# Designing a nanobody against a Bacteroidota nucleotidyltransferase domain

The target is a nucleotidyltransferase domain-containing protein from a Bacteroidota bacterium.

Target sequence: MVQQSQIDEIVRILAAECRPEKIILFGSHASGHANEDSDLDLAIVKQTDLPRFKRGREIRRALRSGGRRWAFPMDILVFTPDEMADLSGDPYSLVHEILATGKILYESEQPVRLAAQS

Starting nanobody (numbered sequentially, without an antibody scheme): QVQLQESGGGLVQAGGSLRLSCAASGNTSFITEMGWYRQAPGKEREFVAGITAGLTDYADSVKGRFTISRDNAKNTVYLQMNSLKPEDTAVYYCAADDFNEDDLYWGQGTQVTVSS

The predicted pose of the binder on its target:
Amino acid sequence: MVQQSQIDEIVRILAAECRPEKIILFGSHASGHANEDSDLDLAIVKQTDLPRFKRGREIRRALRSGGRRWAFPMDILVFTPDEMADLSGDPYSLVHEILATGKILYESEQPVRLAAQS
Amino acid sequence: QVQLQESGGGLVQAGGSLRLSCAASGNTSFITEMGWYRQAPGKEREFVAGITAGLTDYADSVKGRFTISRDNAKNTVYLQMNSLKPEDTAVYYCAADDFNEDDLYWGQGTQVTVSS
């Protein structure tokens, strides 16, 4: 079973090493229905020019630094802020589900650009 | 370890269609994303399409013509290629991103040849 202290350590590492705008826990661990075989599902919001398929490498390297290994599988999804905004309006998208049921574990200070639409 | 097996390549006339498949086997529980790359002779391998949990991404050169999809029950990803052009001629490689690996897993590739 994934412990809250392990989740907190993951967030600390990612916030320090990857400078995300936001980290969101979703799936069974966010809903409280996780079992010993459940993946830890994380959505990372971060500006990047990389295609979606390549984005996870930086994240995984940070989590494996110092020889760390984790006893549970993780799904790591990386979205840009624009992708999150674009997909949040589709009720059948995974992003809509992440925003509706997920838990924000980390949020950086708001940039001036983020406030421009208000 | 993860093994990727592509299929569905071949020779097709311009304007035609092909459907590529890639089946993943082995220890697949750490795979986070699957997708397709291609490499034409004398060129660098380039991204074509990727899919993560239903979210899709495409290179600009194939957008609107190619569609990636995934059957999670079979650990299989598909690339539907329509309106094929001679410029699409390449070896197409399946790729999988694994949480525990720094590098992608790669298939052996399948040749797609589009004749004019």
């Amino acid at each position: 079973m994934v412990q809250q202290s392990q989740i907190d350590e993951i967030v600390r590492i990612l916030a320090a090493e990857c400078r995300p705008e936001k980290i969101i826990l979703f799936g069974s661990h966010a809903s409280g229905h996780a079992n010993e075989d459940s993946d830890l599902d994380l959505a990372i919001v971060k500006q990047t020019d990389l295609p979606r398929f390549k984005r996870g490498r930086e994240i995984r390297r940070a989590l494996r630094s110092g020889g760390r290994r984790w006893a549970f599988p993780m799904d790591i999804l990386v979205f840009t802020p624009d992708e999150m905004a674009d997909l949040s309006g589709d009720p059948y998208s995974l992003v809509h589900e992440i925003l509706a049921t997920g838990k924000i574990l980390y949020e950086s200070e708001q940039p001036v650009r983020l406030a421009a639409q208000s | 370890q993860v093994q990727l097996q592509e299929s569905g390549g071949g020779l097709v006339q311009a304007g035609g269609s092909l459907r590529l498949s890639c089946a993943a086997s082995g220890n697949t529980s750490f795979i986070t994303e699957m997708g397709w790359y291609r490499q034409a002779p004398g060129k660098e391998r380039e991204f074509v399409a990727g899919i993560t949990a239903g979210l899709t991404d495409y290179a600009d050169s194939v957008k609107g013509r190619f569609t990636i999809s995934r059957d999670n029950a079979k650990n299989t990803v598909y690339l539907q290629m329509n309106s094929l052009k001679p410029e699409d001629t390449a070896v197409y490689y399946c790729a999988a991103d694994d949480f525990n690996e720094d590098d992608l897993y790669w298939g052996q590739g399948t040749q797609v040849t589009v004749s004019s």

Every structure and every effect on binding described here comes from computation rather than measurement.

## Variant 1

With L to D at position 55 (CDR2) and D to T at position 102 (CDR3), predicted binding is reduced relative to the template, the best design so far. In the template, L55 rests against target R52 and F79, and D102 forms salt bridges with target R61 and R64. The variant has no reliable pose. A carboxylate may suit the aromatic surface poorly, but either mutation could be responsible.

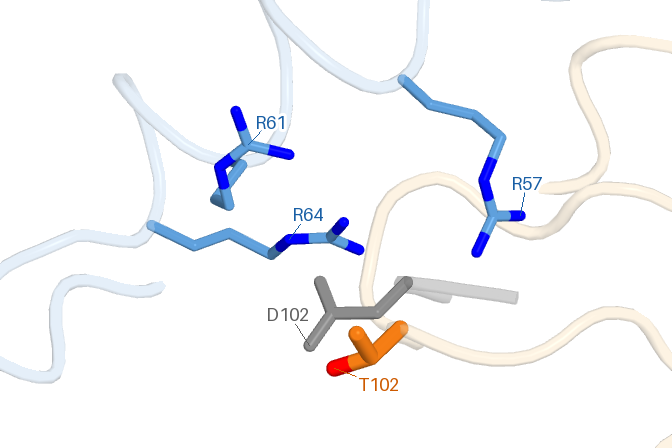
D to T at position 102 near target R57, R61 and R64, with the old side chain gray, the new one orange and target residues blue. The close-ups each come from a single predicted structure, whose polar contacts are dashed; the discussion ignores those that don't recur across predictions.

## Variant 2

T to I at position 52 (CDR2) and D to F at position 102 leave predicted binding essentially unchanged. I52 keeps the contact with target L77 and also reaches target F53. F102 lies against target R61 and R64 in place of the salt bridges, while binder D98 loses its backbone hydrogen bond to target R60. The charge at position 102 appears dispensable, unless the added packing compensates.

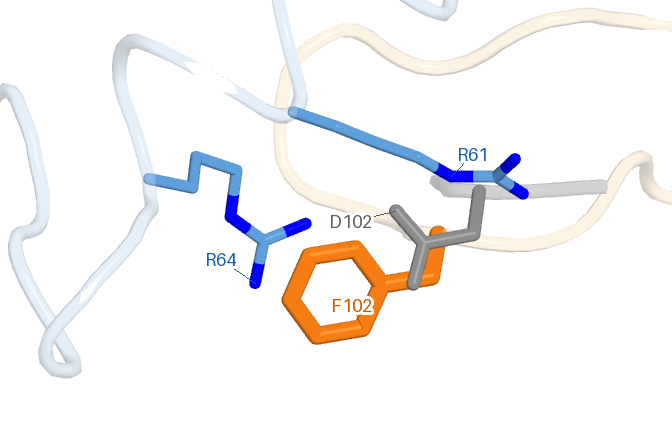
D to F at position 102, with target R61 and R64.

## Variant 3

Combining L to N at position 55 with T to D at position 56, both in CDR2, puts the variant behind in the prediction. No dependable pose emerges. Since T56 has no persistent target contact, suspicion falls on replacing L55 with another small polar residue, although the new charge at 56 may also matter.

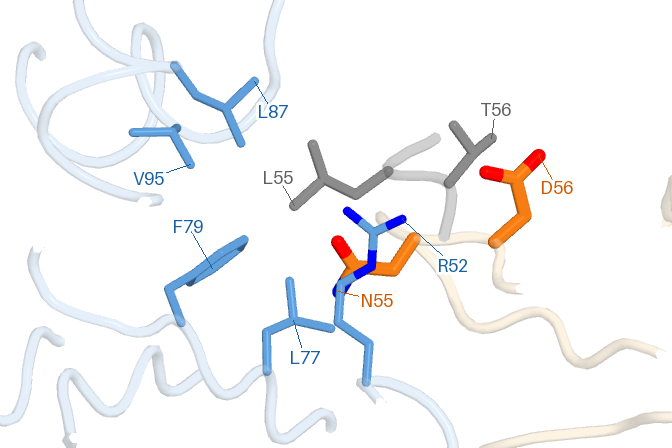
L to N at position 55 and T to D at position 56, with target R52, L77, F79, L87 and V95.

## Variant 4

The CDR3 mutations E to Y at position 101 and L to F at position 104 make no appreciable difference to predicted binding. E101 only grazes target R60 and R64, whereas Y101 makes a backbone hydrogen bond to R60, and binder D98 loses its own. F104 meets target F53 just as the leucine does. These look like equivalent exchanges.

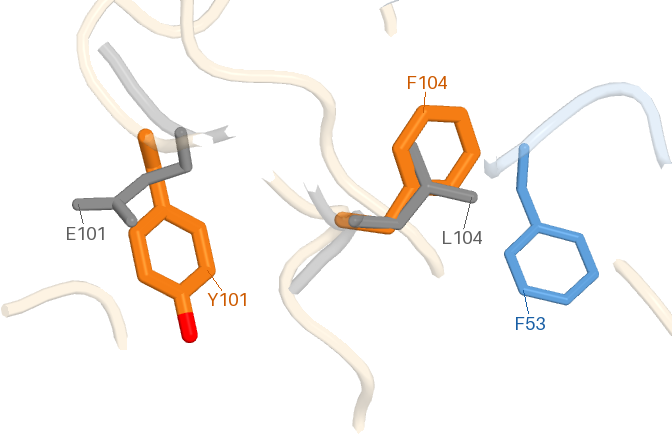
L to F at position 104 and E to Y at position 101, with target F53 and the old binder laid onto the new pose.

## Variant 5

S to R at position 29 (CDR1) and D to P at position 102 improve the modelled interface. R29 lies against target P73, which the serine scarcely reaches. P102 gives up the salt bridges to target R61 and R64 for a backbone hydrogen bond to target R57.

Binder D97 gains a salt bridge to that same arginine and binder D57 bonds to the backbone of target F53, while the D98 bond to target R60 disappears. Proline may favor a useful loop shape, but its effect is not isolated. Both mutations enter the template.

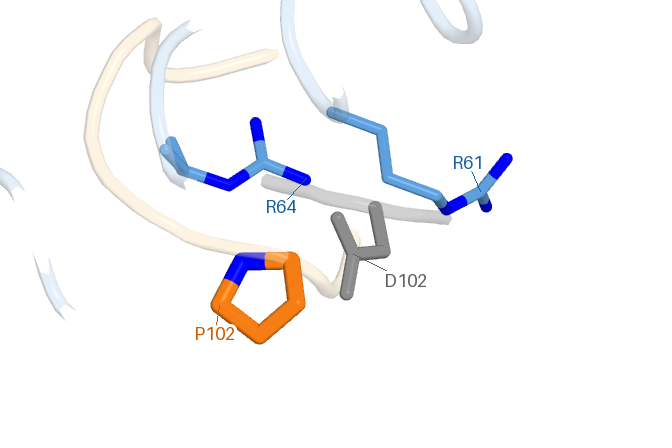
D to P at position 102, with target R61 and R64.

## Variant 6

After F to Y at position 30 (CDR1) and T to W at position 56, predicted binding is sharply reduced. F30 sits against target A71, F72 and P73, and T56 only brushes target R52. The variant cannot be placed with confidence. A hydroxyl may fit the nonpolar loop badly, or the tryptophan may be too bulky.

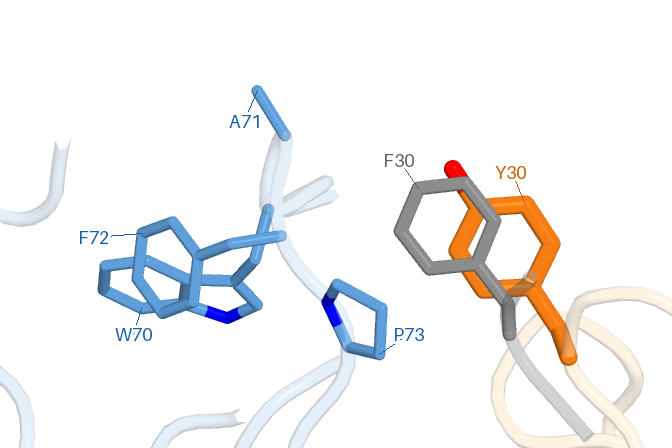
F to Y at position 30, with target W70, A71, F72 and P73.

## Variant 7

The variant carrying L to Y at position 55 and D to E at position 97 (CDR3) comes out ahead in the prediction. Y55 retains the leucine's contacts with target L77, F79 and L94, and adds packing and a hydrogen bond with target R52. E97 preserves the salt bridges to target R57 and R60, and its longer chain also lies along R57.

Binder T32 now touches target R60 and hydrogen-bonds to target D75 and the M74 backbone. Greater reach at either mutated position could explain the gain, and both mutations are carried forward.

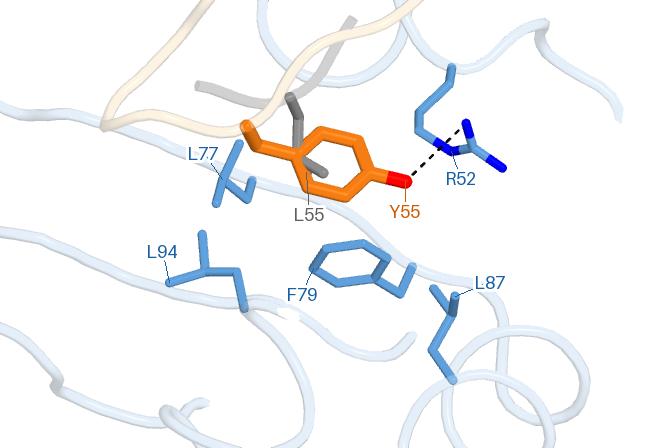
L to Y at position 55, with target R52, L77, F79, L87 and L94.

## Variant 8

Predicted binding stays about level with T to V at position 52 and F to L at position 99 (CDR3). Valine, like threonine, touches target D75 and L77. L99 loses target L63 but keeps R60, W70, M74 and the backbone hydrogen bond to R64. Binder T32 sheds its recently gained contacts, which suggests that they are not essential. The template is retained.

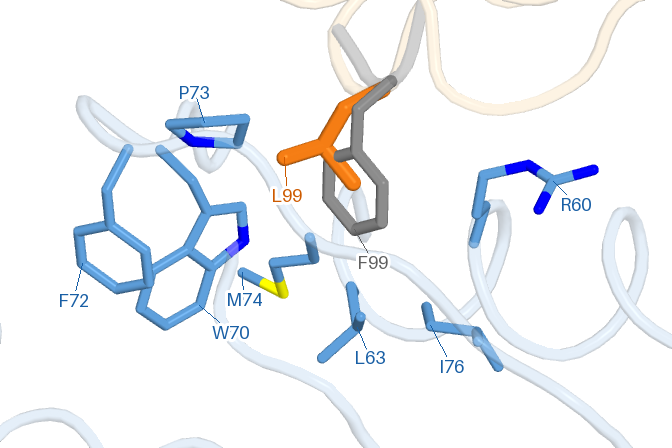
F to L at position 99, with target R60, L63, W70, F72, P73, M74 and I76.

## Variant 9

Y to F at position 55, together with F to L at position 99, greatly improves predicted binding. F55 forfeits the hydrogen bond to target R52 but adds L87 to its packing against R52, L77, F79 and L94. L99 leaves target R60 and L63 while holding W70, M74 and the backbone bond to R64. Binder T32 exchanges its bonds to target M74 and D75 for one to R60, and framework Y37 meets target F53.

Because L99 brings no net gain in variant 8, the likelier cause is a wholly nonpolar ring settling into a hydrophobic patch, though the two mutations may cooperate. This variant becomes the template.

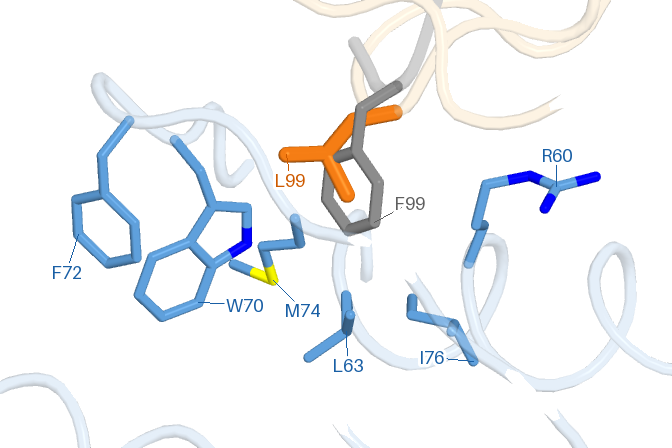
F to L at position 99, with target R60, L63, W70, F72, M74 and I76.

## Variant 10

The modelled interface deteriorates with T to S at position 32 (CDR1) and G to R at position 54 (CDR2). Serine preserves the contacts with target R60. Unlike the glycine, R54 engages the target, pairing with D75 and touching L77 and L94. However, binder Y37, T52 and A53 lose their packing against target F53, L77 and D75, respectively. The arginine may displace its neighbors, offsetting the salt bridge it brings.

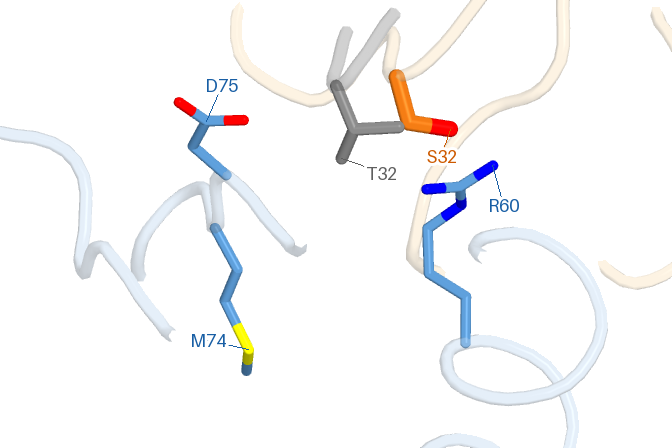
T to S at position 32, with target R60, M74 and D75.

## Variant 11

D to R at position 98 and L to V at position 99, both in CDR3, fall far behind in the prediction. No trustworthy pose remains. D98 lies at the fringe of target R60 and R64, where an arginine could be repelled. Valine may also be too short to reach target W70 and M74 as leucine does.

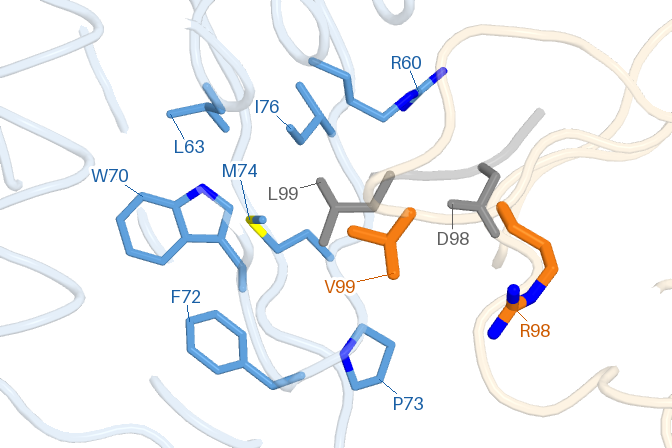
L to V at position 99 and D to R at position 98, with target R60, L63, W70, F72, P73, M74 and I76.

## Variant 12

Pairing T to S at position 32 with T to N at position 52 reduces predicted binding. N52 stays against target L77 and adds a hydrogen bond to the target I76 backbone. This time S32 loses the bond to target R60, and binder E97 and L104 no longer pack against target R57. The new bond apparently cannot repay these losses.

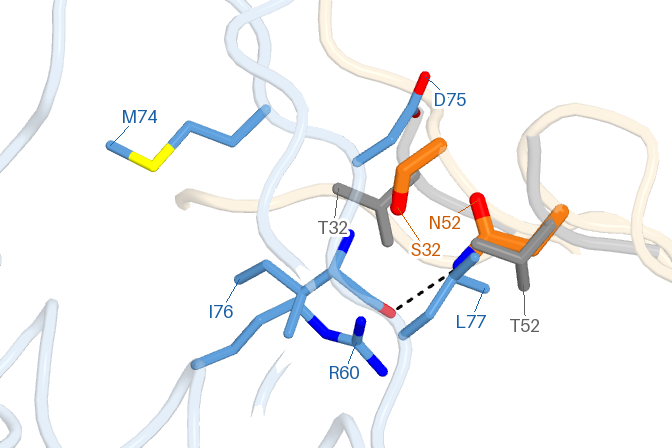
T to N at position 52 and T to S at position 32, with target R60, M74, D75, I76 and L77.

## Variant 13

R to K at position 29 and N to R at position 100 (CDR3) cause a steep drop in predicted binding. In the template, R29 hydrogen-bonds to the backbone of target A71. N100 rests on target R69, bonding to it through its own backbone, and also bonds to the target W70 backbone. The variant's pose is uncertain, but an arginine beside R69 is a plausible liability.

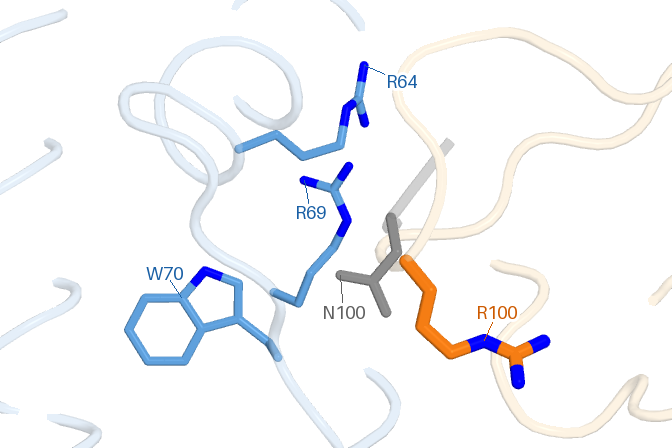
N to R at position 100, with target R64, R69 and W70.

## Variant 14

With R to Y at position 29 and A to I at position 53 (CDR2), the variant comes out behind in the prediction. Y29 touches target P73 but lacks the bond to A71. I53 adds target F26 to the alanine's contact with D75. Meanwhile, binder T52 and F55 both lose target L77, and Y37 loses target F53, suggesting that the added bulk shifts the binder.

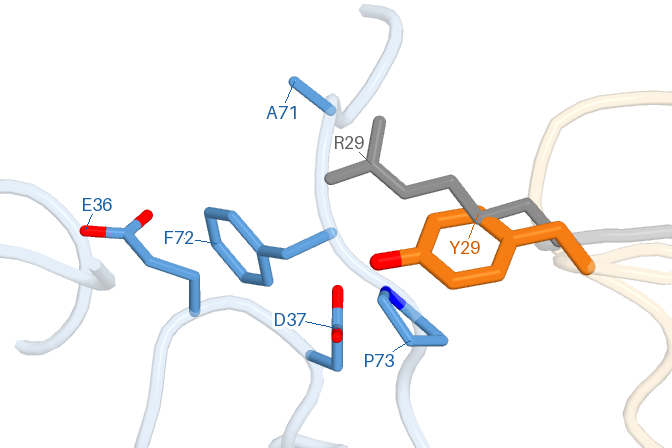
R to Y at position 29, with target E36, D37, A71, F72 and P73.

## Variant 15

The modelled interface deteriorates severely on combining N to R at position 100 with E to Q at position 101. In the template, E101 forms a salt bridge with target R69, next to the N100 hydrogen bonds. The variant yields no credible pose, perhaps because it both removes a negative charge and adds a positive one beside that arginine.

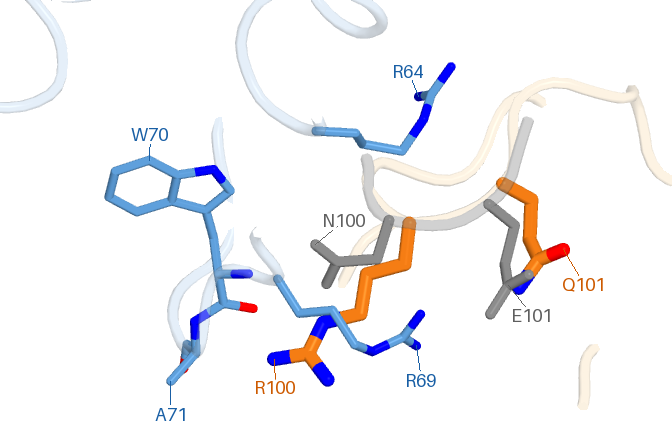
N to R at position 100 and E to Q at position 101, with target R64, R69, W70 and A71 and the variant laid onto the earlier design's pose.

## Variant 16

N to R at position 100 with P to A at position 102 also leaves predicted binding greatly reduced. Here a pose is available: R100 lacks the asparagine's hydrogen bonds and brings its positive charge close to target R69. Position 102 makes only glancing contact as either residue, and binder L99 loses target W70. Although R100 is never tested alone, repulsion fits all three variants containing it.

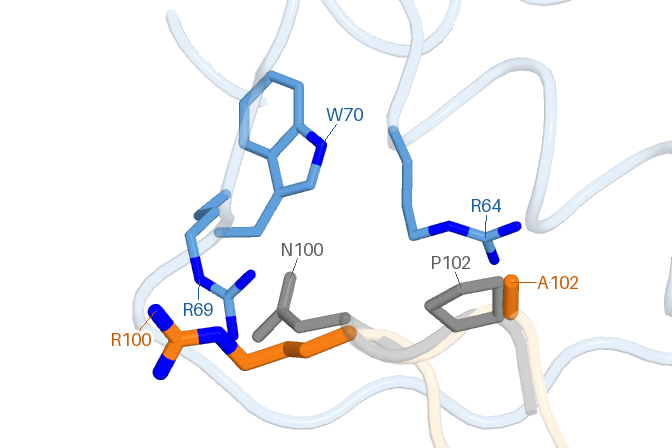
N to R at position 100 and P to A at position 102, with target R64, R69 and W70.

## Variant 17

T to N at position 32 and P to V at position 102 lower predicted binding. N32 abandons target R60 for a hydrogen bond to the I76 backbone, while V102 makes a backbone bond to R60. Target R57 loses both its salt bridge with binder E97 and its hydrogen bond with Y37, which probably outweighs the new contacts.

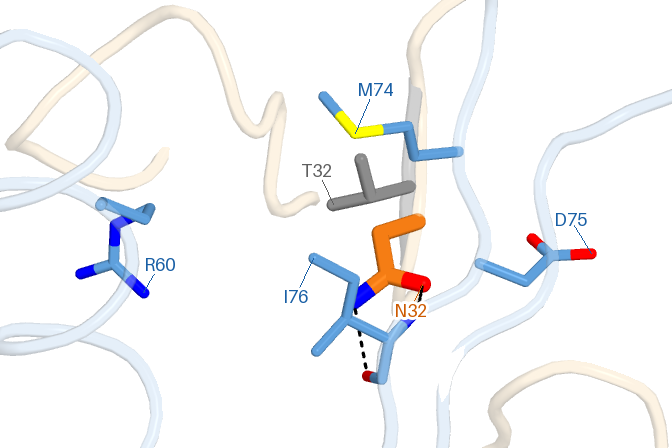
T to N at position 32, with target R60, M74, D75 and I76.

## Variant 18

D to P at position 57 (CDR2) and E to T at position 101 leave the variant far behind in the prediction. P57 still touches target R52 but cannot form the aspartate's salt bridge. T101 loses the bridge to target R69 and merely skims R64. Binder F55 also loses target L87. The missing charges are a likely cause, though proline may distort CDR2 as well.

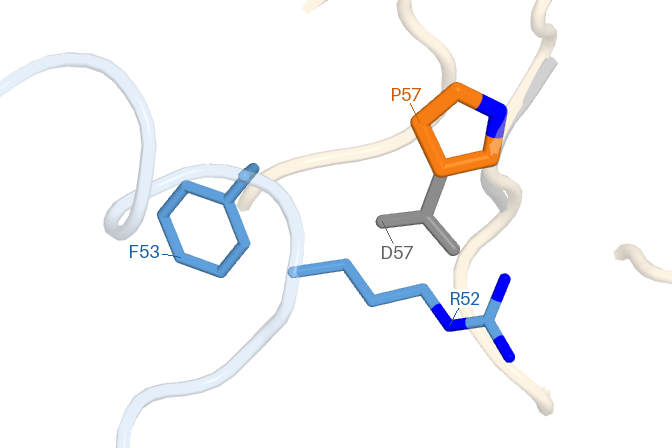
D to P at position 57, with target R52 and F53.

## What the predictions favor

Variant 9 is the best design overall, with a confidently modelled interface and predicted binding far better than at the start. It carries R29, F55, E97, L99 and P102.

Final nanobody: QVQLQESGGGLVQAGGSLRLSCAASGNTRFITEMGWYRQAPGKEREFVAGITAGFTDYADSVKGRFTISRDNAKNTVYLQMNSLKPEDTAVYYCAAEDLNEPDLYWGQGTQVTVSS

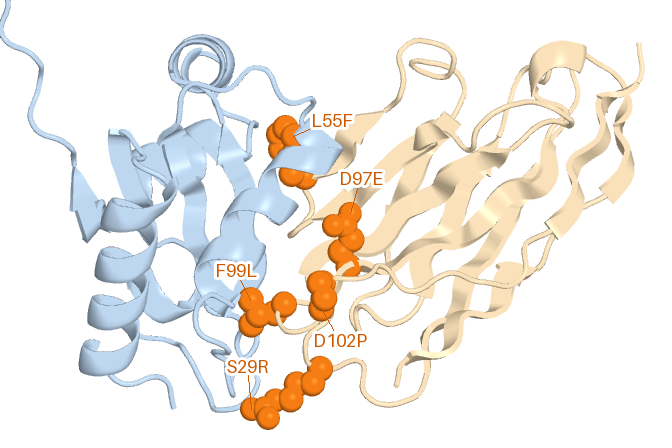
The final complex, with the target pale blue, the binder pale orange and side chains that differ from the start as orange spheres.

The predictions favor nonpolar anchors surrounded by partners for the target's arginines. Binder F55 covers target L77, F79, L87 and L94, F30 meets the target's A71–P73 loop, and L99 meets target W70 and M74. Framework Y37 and F47 lie against target F53.

Acidic side chains suit binder positions 57, 97 and 101, which pair with target R52, R57 and R60, and R69, respectively. Neutral hydrogen-bonding residues suit positions 32 (threonine) and 100 (asparagine). R29 and P102 are favored as a pair, without evidence for either alone.

With the caveat that every mutation is tested alongside another, the predictions argue against small polar residues at binder position 55, positive charge at 98 or 100, and extra bulk at 53 or 54. New hydrogen bonds or salt bridges appear to be of little value when they come at the expense of established contacts with target F53, R57 or L77.